# Fitting a helical minibinder to a PTS subunit IIA

How do you hold on to a protein surface where oily side chains sit among arginines, histidines and small polar groups? A binder has to cover the nonpolar parts, yet it pays for every charge it takes out of water without supplying a partner. That is our problem with PTS sugar transporter subunit IIA from Erysipelotrichaceae.

Here is the target: MFRSLLRLILWTKWFGKYIREAYMIRKDLIFTDCDLKSKDEVLNLCFDQLEKLNLINDREAFAEEIRKREETMPTAVGFGVAIPHGRCAAVSEAFIVFVRLKHGIVWDERQKDLPDMIFMIGVPESKEAGNLHLRILSQISRNLIHDDFREALRKADQEQAFELLNEIDQSIEGEE

And here is our starting minibinder, 76 residues long: MKTRKEVTEEIIEKHREDLEKMKDPELAKMYYKLNDLLYEAFIEIIDNLTDEEFEKLKKELESLLDQIEEKAKAEN

The two are predicted to dock like this:
């Protein structure tokens, strides 16, 4: 167990006191070994699946929120990772989509990064969902700084990626 | 008197300065980007909090950013 994770667990546990539901990692939102060649292809894969699962109810509104967010603050964060995200009325339930590509792609022309691992995060626009947005970003952030976590996701098949991502979500409840 | 947004910006900016001293420039870049994402998410909620809730979350944000920074300095 990582020492820094214990302090983050305490904070997210306190924070979870005001959020009655945690988000759930879903296997049908995990895509490994995709041979997609562009940011638009990655975003469309995510939007297609999110619509299919009724996790977004206005694709164009959510796509616009993602686009505006990317223009304001690029979400390619280094080490081949991008985190497109949005808080939007079009989101029905909070989600994380994980996409791993065979090859890194141009994510933002202003940056030299070529992400091959994409985490798309969406949360509803409710007051409670803002807290969940911060929780999800915090949990992902504290794991993404670790080389071993990133390497594990690069080597994982879909089932292994599900287990790894599910462990992040559940560590808060299991680390009392 | 400082607004909650101004207080939050000072916390984030302080940690940005410390990150410039990191040995690993690629890890420093990741911490800059993650700090920006966390700031964005935090400002979405700060005006909806009680004063007690804001003080607690402010301290936890400071702790989170310290932990991320501490890990970055420890040659992972």
């Amino acid at each position: 167990m990582f020492r820094s994770l214990l302090r983050l667990i305490l904070w997210t546990k306190w924070f979870g006191k005001y959020i009655r539901e945690a988000y759930m990692i879903r296997k049908d939102l995990i895509f490994t070994d995709c041979d997609l060649k562009s940011k638009d292809e990655v975003l469309n894969l995510c939007f297609d699946q999110l619509e299919k699962l009724n996790l977004i109810n206005d694709r164009e509104a959510f796509a616009e929120e993602i686009r505006k967010r990317e223009e304001t603050m690029p979400t390619a964060v280094g080490f081949g990772v991008a985190i497109p995200h949005g808080r939007c009325a079009a989101v029905s339930e909070a989600f994380i989509v994980f996409v791993r590509l065979k090859h890194g792609i141009v994510w933002d022309e202003r940056q030299k990064d070529l992400p091959d691992m994409i985490f798309m995060i969406g949360v509803p626009e409710s007051k409670e969902a803002g807290n969940l947005h911060l929780r999800i970003l915090s949990q992902i952030s504290r794991n993404l700084i670790h080389d071993d976590f990133r390497e594990a996701l690069r080597k994982a098949d879909q089932e292994q990626a599900f287990e790894l991502l599910n462990e992040i979500d559940q560590s808060i409840e299991g680390e009392e | 008197m400082k607004t909650r947004k101004e207080v939050t910006e000072e916390i984030i900016e302080k940690h940005r300065e410390d990150l410039e001293k990191m040995k690993d420039p690629e890890l420093a870049k990741m911490y800059y980007k993650l700090n920006d994402l966390l700031y964005e998410a935090f400002i979405e909620i700060i005006d909806n909090l009680t004063d007690e809730e804001f003080e607690k979350l402010k301290k936890e944000l400071e702790s989170l950013l310290d932990q991320i920074e501490e890990k970055a300095k420890a040659e992972n």

Every structure and outcome here is computed, with a predicted interface score, rather than an assay, deciding each verdict. Each variant is made from the best design so far, the working design, and compared with it. Substitutions are always in the binder, and I will say when a residue belongs to the target.

## Variant 1: D36K

We flag D36K, in helix 2, as a possible no-op for predicted affinity. Aspartate and lysine both rest against target M73, although the pose shifts. A neutral methionine plausibly cares little about the charge reversal, and we keep the starting design.

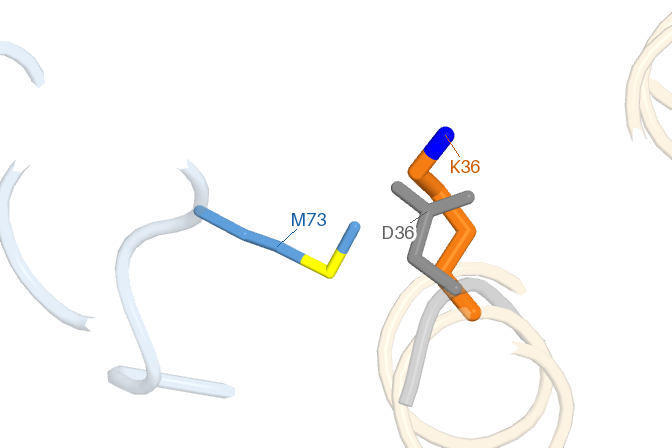
D36K beside target M73, with the old side chain gray, the new one orange and target residues blue. Throughout, dashed lines are the polar contacts of just the one model drawn; the description keeps to bonds found in a majority of the models.

## Variant 2: E44D

The computed score for E44D is likely equal to the working design's. On helix 2, glutamate forms a salt bridge with target R87 and a hydrogen bond with target H133. The shorter aspartate pairs with target R69 and makes a backbone hydrogen bond to target R87, apparently an even trade. E44 stays.

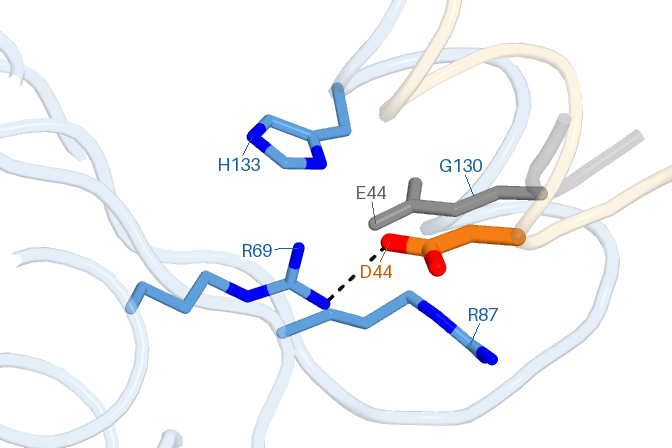
E44D with target R69, R87, G130 and H133.

## Variant 3: E44H

The predicted effect of E44H on binding is negative. Histidine gives up the negative charge that pairs with target R87, which may be the cost. No reliable pose emerges, so its own contacts are unknown.

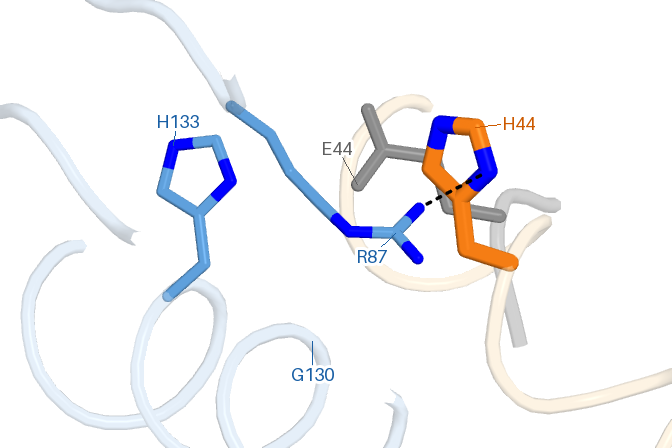
E44H with target R87, G130 and H133.

## Variant 4: A41R, E53R and L57A

Our model suggests that A41R, E53R and L57A together strongly hinder recognition. On helix 2, A41 fits against target H133 and L134. On helix 3, L57 meets target W11 and W14, while E53 has no regular partner. Arginine may crowd position 41, but the variant cannot be placed with confidence, and we cannot apportion the blame.

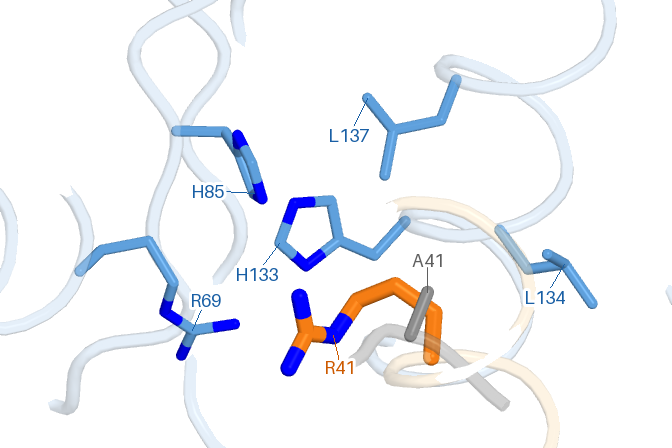
A41R with target R69, H85, H133, L134 and L137.

## Variant 5: E26K, E44I and I45T

The flag on E26K, E44I and I45T, all in helix 2, is little change in predicted affinity. Position 26 still leans on target F79, losing a hydrogen bond to its backbone but also a possible repulsion from target D113. I44 only grazes target R87, and T45 loosens the packing on target G130 and N131. Gains and losses may cancel, and we carry none of these forward.

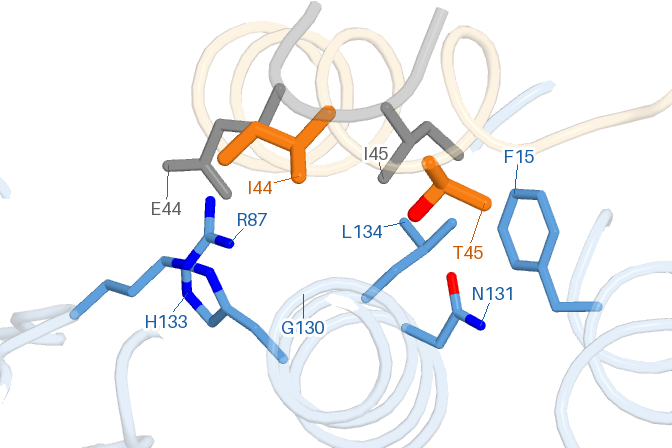
I45T and E44I with target residues including R87, G130, N131 and L134.

## Variant 6: L34H

For L34H, the computed score is likely far worse than the working design's. This helix 2 leucine nestles against target V77 and S141. Histidine yields no trustworthy pose, but I would infer that a polar ring is a poor replacement for an aliphatic side chain here.

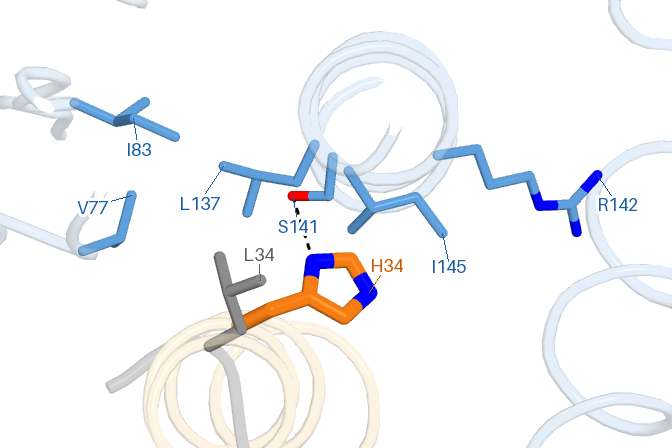
L34H with target residues including V77, I83, L137 and S141.

## Variant 7: K71Y

The modelled effect of K71Y on binding is positive. From helix 3, both side chains contact target I145 and H146, and tyrosine may offer them a broader, uncharged face. The pose also shifts, with binder E44 trading target R87 for R69, so the benefit need not be local. This becomes our working design.

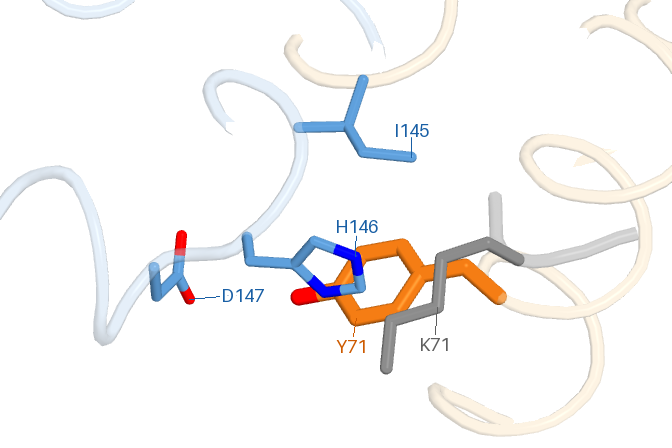
K71Y with target I145, H146 and D147.

## Variant 8: D36K

Our model suggests that D36K, now alongside Y71, enhances recognition. Position 36 touches target M73 before and after, which does not explain the gain. Elsewhere, binder K33 gains a hydrogen bond to the backbone of target A76, and binder E60 pairs with target R135. The same substitution was neutral earlier, so context seems to matter. We keep K36.

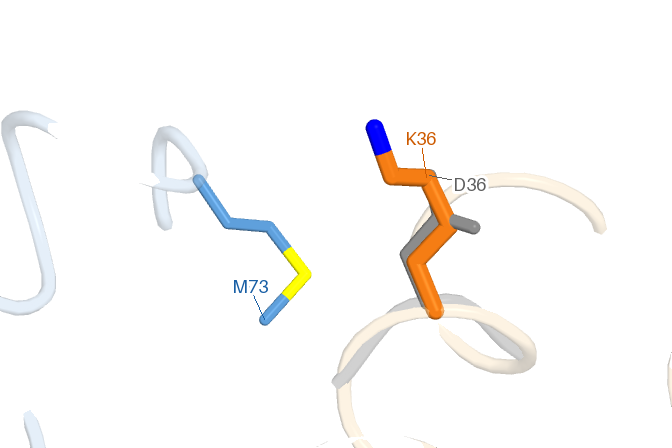
D36K next to target M73.

## Variant 9: Y31F

We flag Y31F as probably making no difference to predicted affinity. Neither ring at this helix 2 position holds a lasting target contact, so the hydroxyl seems dispensable in this pose. The working design retains Y31.

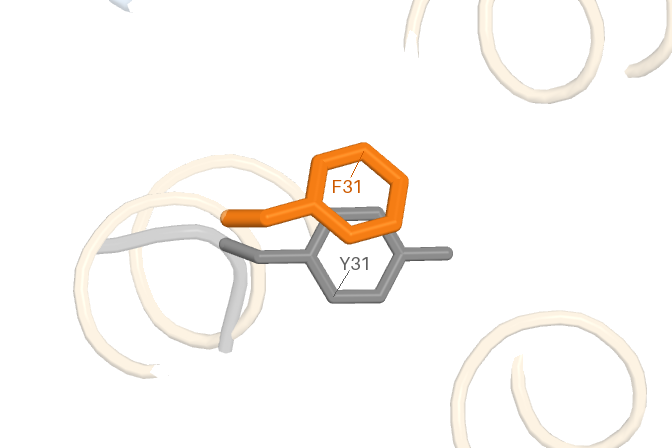
Y31F, with no target residue near enough to draw.

## Variant 10: L27E

The computed score for L27E likely falls far below the working design's. Leucine, on helix 2, contacts target I145, whereas glutamate lies against target F79 in a shifted pose. Binder M30 also loses target I145, and binder E60 loses its salt bridge. In this arrangement, an acid with no partner may sit badly among nonpolar groups.

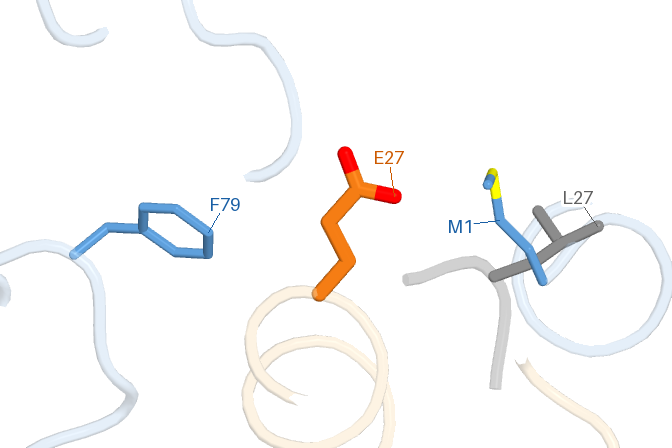
L27E with target M1 and F79, the old binder overlaid on the new pose.

## Variant 11: L27I

The expected effect of L27I on binding is neutral. The contact moves from target I145 to target F79, apparently exchanging one hydrophobic patch for another. We stay with leucine.

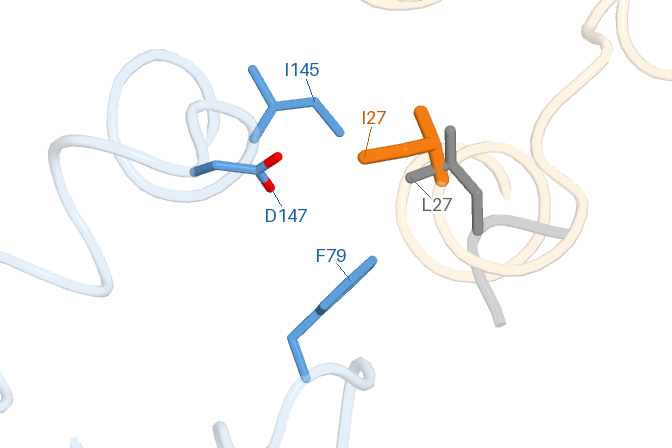
L27I with target F79, I145 and D147.

## Variant 12: R4S, Y31F and Y71K

Our model suggests that R4S, Y31F and Y71K together greatly impair recognition. As the pose shifts, two previously idle positions reach the target: S4, on helix 1, brushes its W14 and Y18, and F31 meets its I145. Position 71, however, lets go of target I145 and H146. That fits the earlier preference for tyrosine, without isolating it.

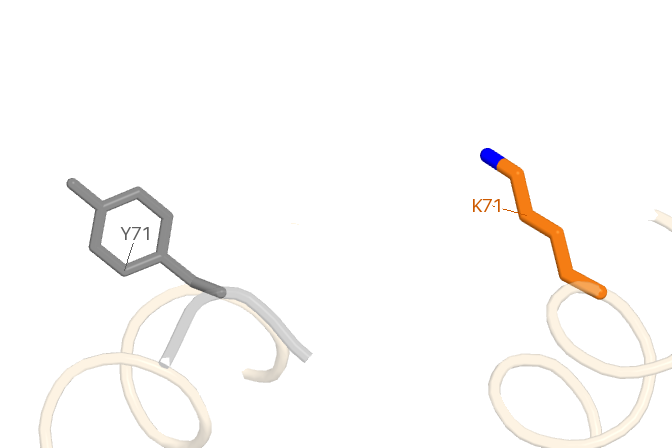
Y71K, the old binder overlaid on the new pose, with no target residue near enough to draw.

## Variant 13: E60Q, L64Q and I68S

The flag on E60Q, L64Q and I68S is a possible loss of predicted affinity. Along helix 3, E60 pairs with target R135, L64 covers target S138 and R142, and I68 covers target S141 and I145. The replacements give up all of this, and the pose moves. Lost charge pairing and lost packing may both contribute.

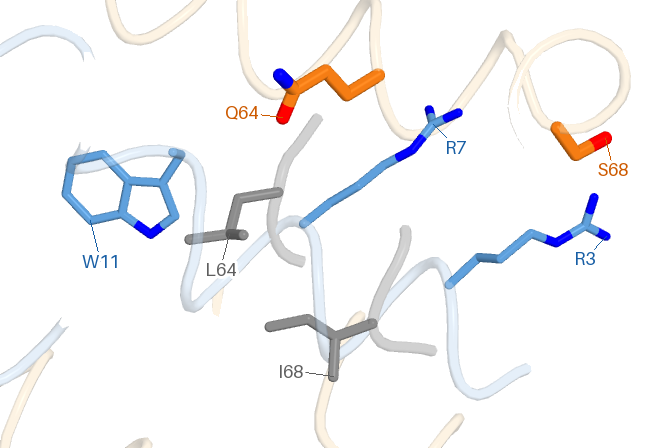
L64Q and I68S with target R3, R7 and W11, the old binder overlaid on the new pose.

## Variant 14: F42L

For F42L, the computed score is likely much worse than the working design's. Both residues reach target L134 from helix 2, so that contact does not explain the drop. The pose shifts, and binder M30 and K33 lose contacts. Perhaps the larger ring helps hold the binder in position.

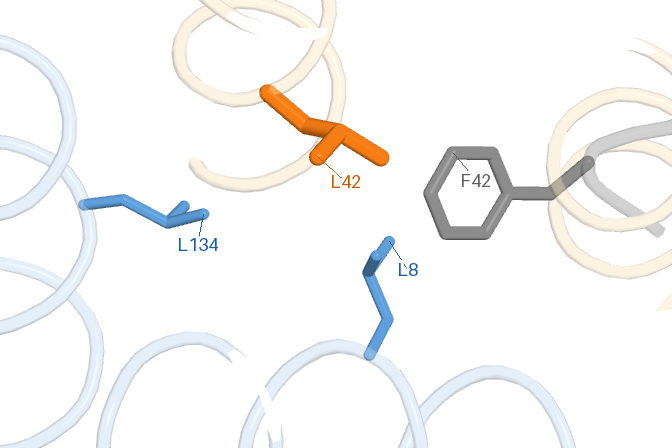
F42L with target L8 and L134, the old binder overlaid on the new pose.

## Variant 15: L49M, K56E and Y71K

The predicted effect of L49M, K56E and Y71K is strongly negative. Loop position 49 moves from skimming target K127 to lying against target W14. Position 56 sheds a like-charge encounter with target R135 but finds no partner, and position 71 again releases target I145 and H146. Both variants that remove Y71 fare badly, though each carries other substitutions.

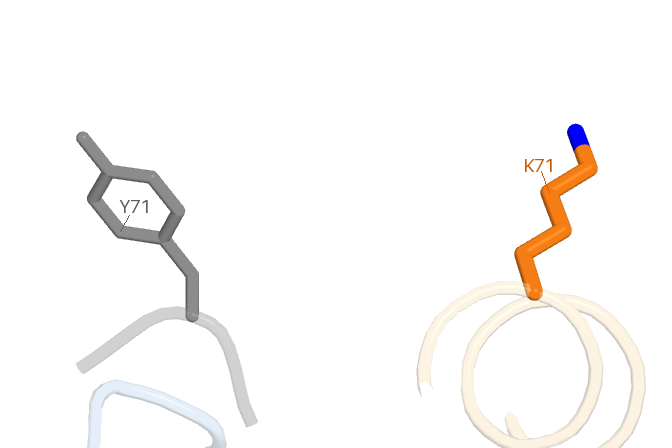
Y71K, with the old binder laid over the new pose and no target residue within drawing range.

## Variant 16: R4S, L27I and Y31F

Our model suggests that R4S, L27I and Y31F together greatly enhance recognition. Where R4 has no stable partner, S4 hydrogen-bonds to target N131. I27 spans target F79 and I145, where leucine reaches only the latter, and F31 joins it on I145. The pose shifts, bringing V7 and I11 of binder helix 1 onto the target.

Remember that L27I and Y31F are each neutral alone. Removing the long arginine may let helix 1 approach, but we never see R4S by itself, so the credit belongs to the combination. All three enter the working design.

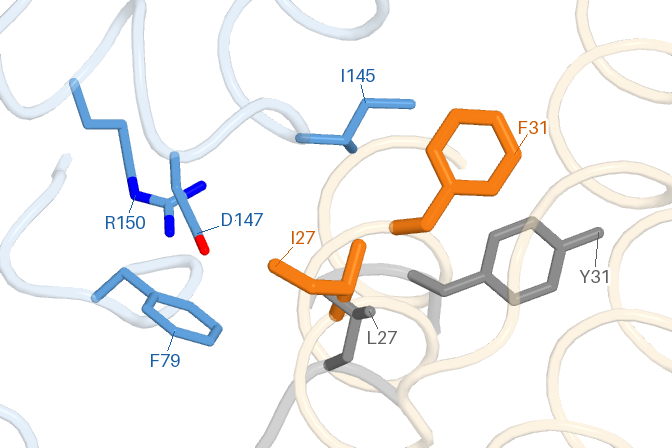
L27I and Y31F with target F79, I145, D147 and R150.

## Variant 17: M30W

We flag M30W for a possible drop in predicted affinity. Methionine, on helix 2, settles among target V77, F79, V81 and L144. Tryptophan keeps those partners, adds target G78 and I145, and hydrogen-bonds to the target backbone, so the contacts alone do not explain the loss. A flexible chain may simply fit better than a bulky ring, and M30 stays.

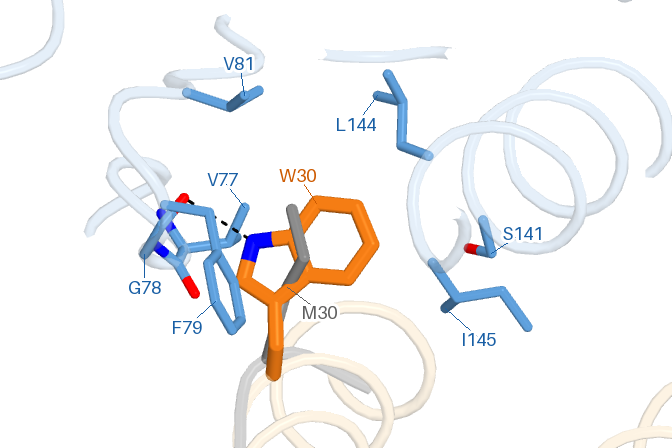
M30W with target residues including V77, G78, F79, V81 and L144.

## Variant 18: I27E

The computed score for I27E is likely level with the working design's. Glutamate preserves the contacts with target F79 and I145 and adds a salt bridge to target R150. That partner, absent for L27E in the earlier pose, may offset the cost of putting a charge here. We keep I27.

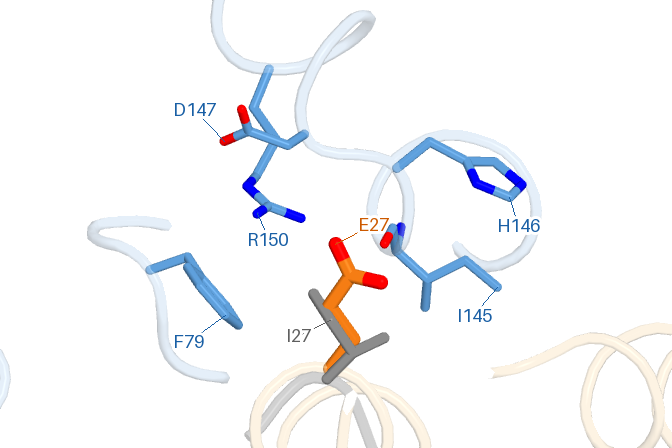
I27E with target F79, I145, H146, D147 and R150.

## What this target asks of a binder

The best design overall is variant 16, which carries R4S, L27I, Y31F, D36K and K71Y. It is predicted to bind far better than the start, and its interface is modelled with confidence.

Here is its sequence: MKTSKEVTEEIIEKHREDLEKMKDPEIAKMFYKLNKLLYEAFIEIIDNLTDEEFEKLKKELESLLDQIEEYAKAEN

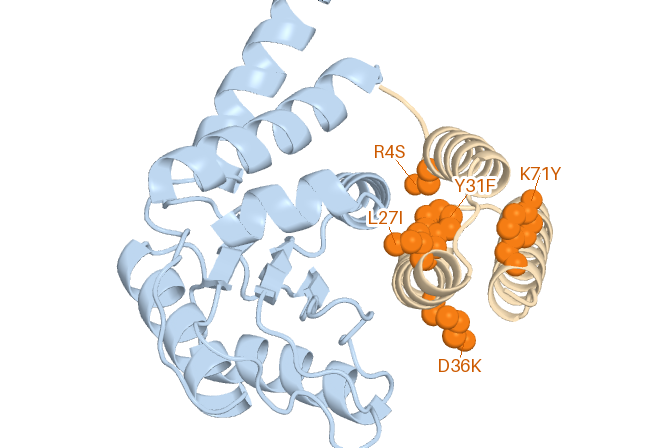
The whole final complex, with the target pale blue, the binder pale orange and side chains that differ from the start as orange spheres.

So what do the predictions favor? First, they favor a nonpolar face on helix 2. Binder I27, M30, F31 and L34 cover the region around target V77, F79 and I145, while binder L37, L38, A41 and I45 continue toward target M73, H133 and L134. Flexible methionine is preferred at 30 and leucine at 34, and a small residue at 41 is the cautious choice.

Second, they favor matched polar groups around that face. An acid of either length at 44 finds a target arginine. On helix 1, beside the nonpolar V7 and I11, binder S4, H15 and D18 pair with target N131, S138 and R142, respectively. Lysine at 36 helps once Y71 is present. Aromatic residues at 42 and 71 are favored in earlier poses, although neither is among the final contacts.

Finally, the predictions argue against histidine at 34 or 44, tryptophan at 30, leucine at 42, an unpaired acid at 27, and stripping helix 3 of E60, L64 and I68 together. They favor side chains whose size fits the nonpolar surface, and tolerate charge there best when the target supplies a partner.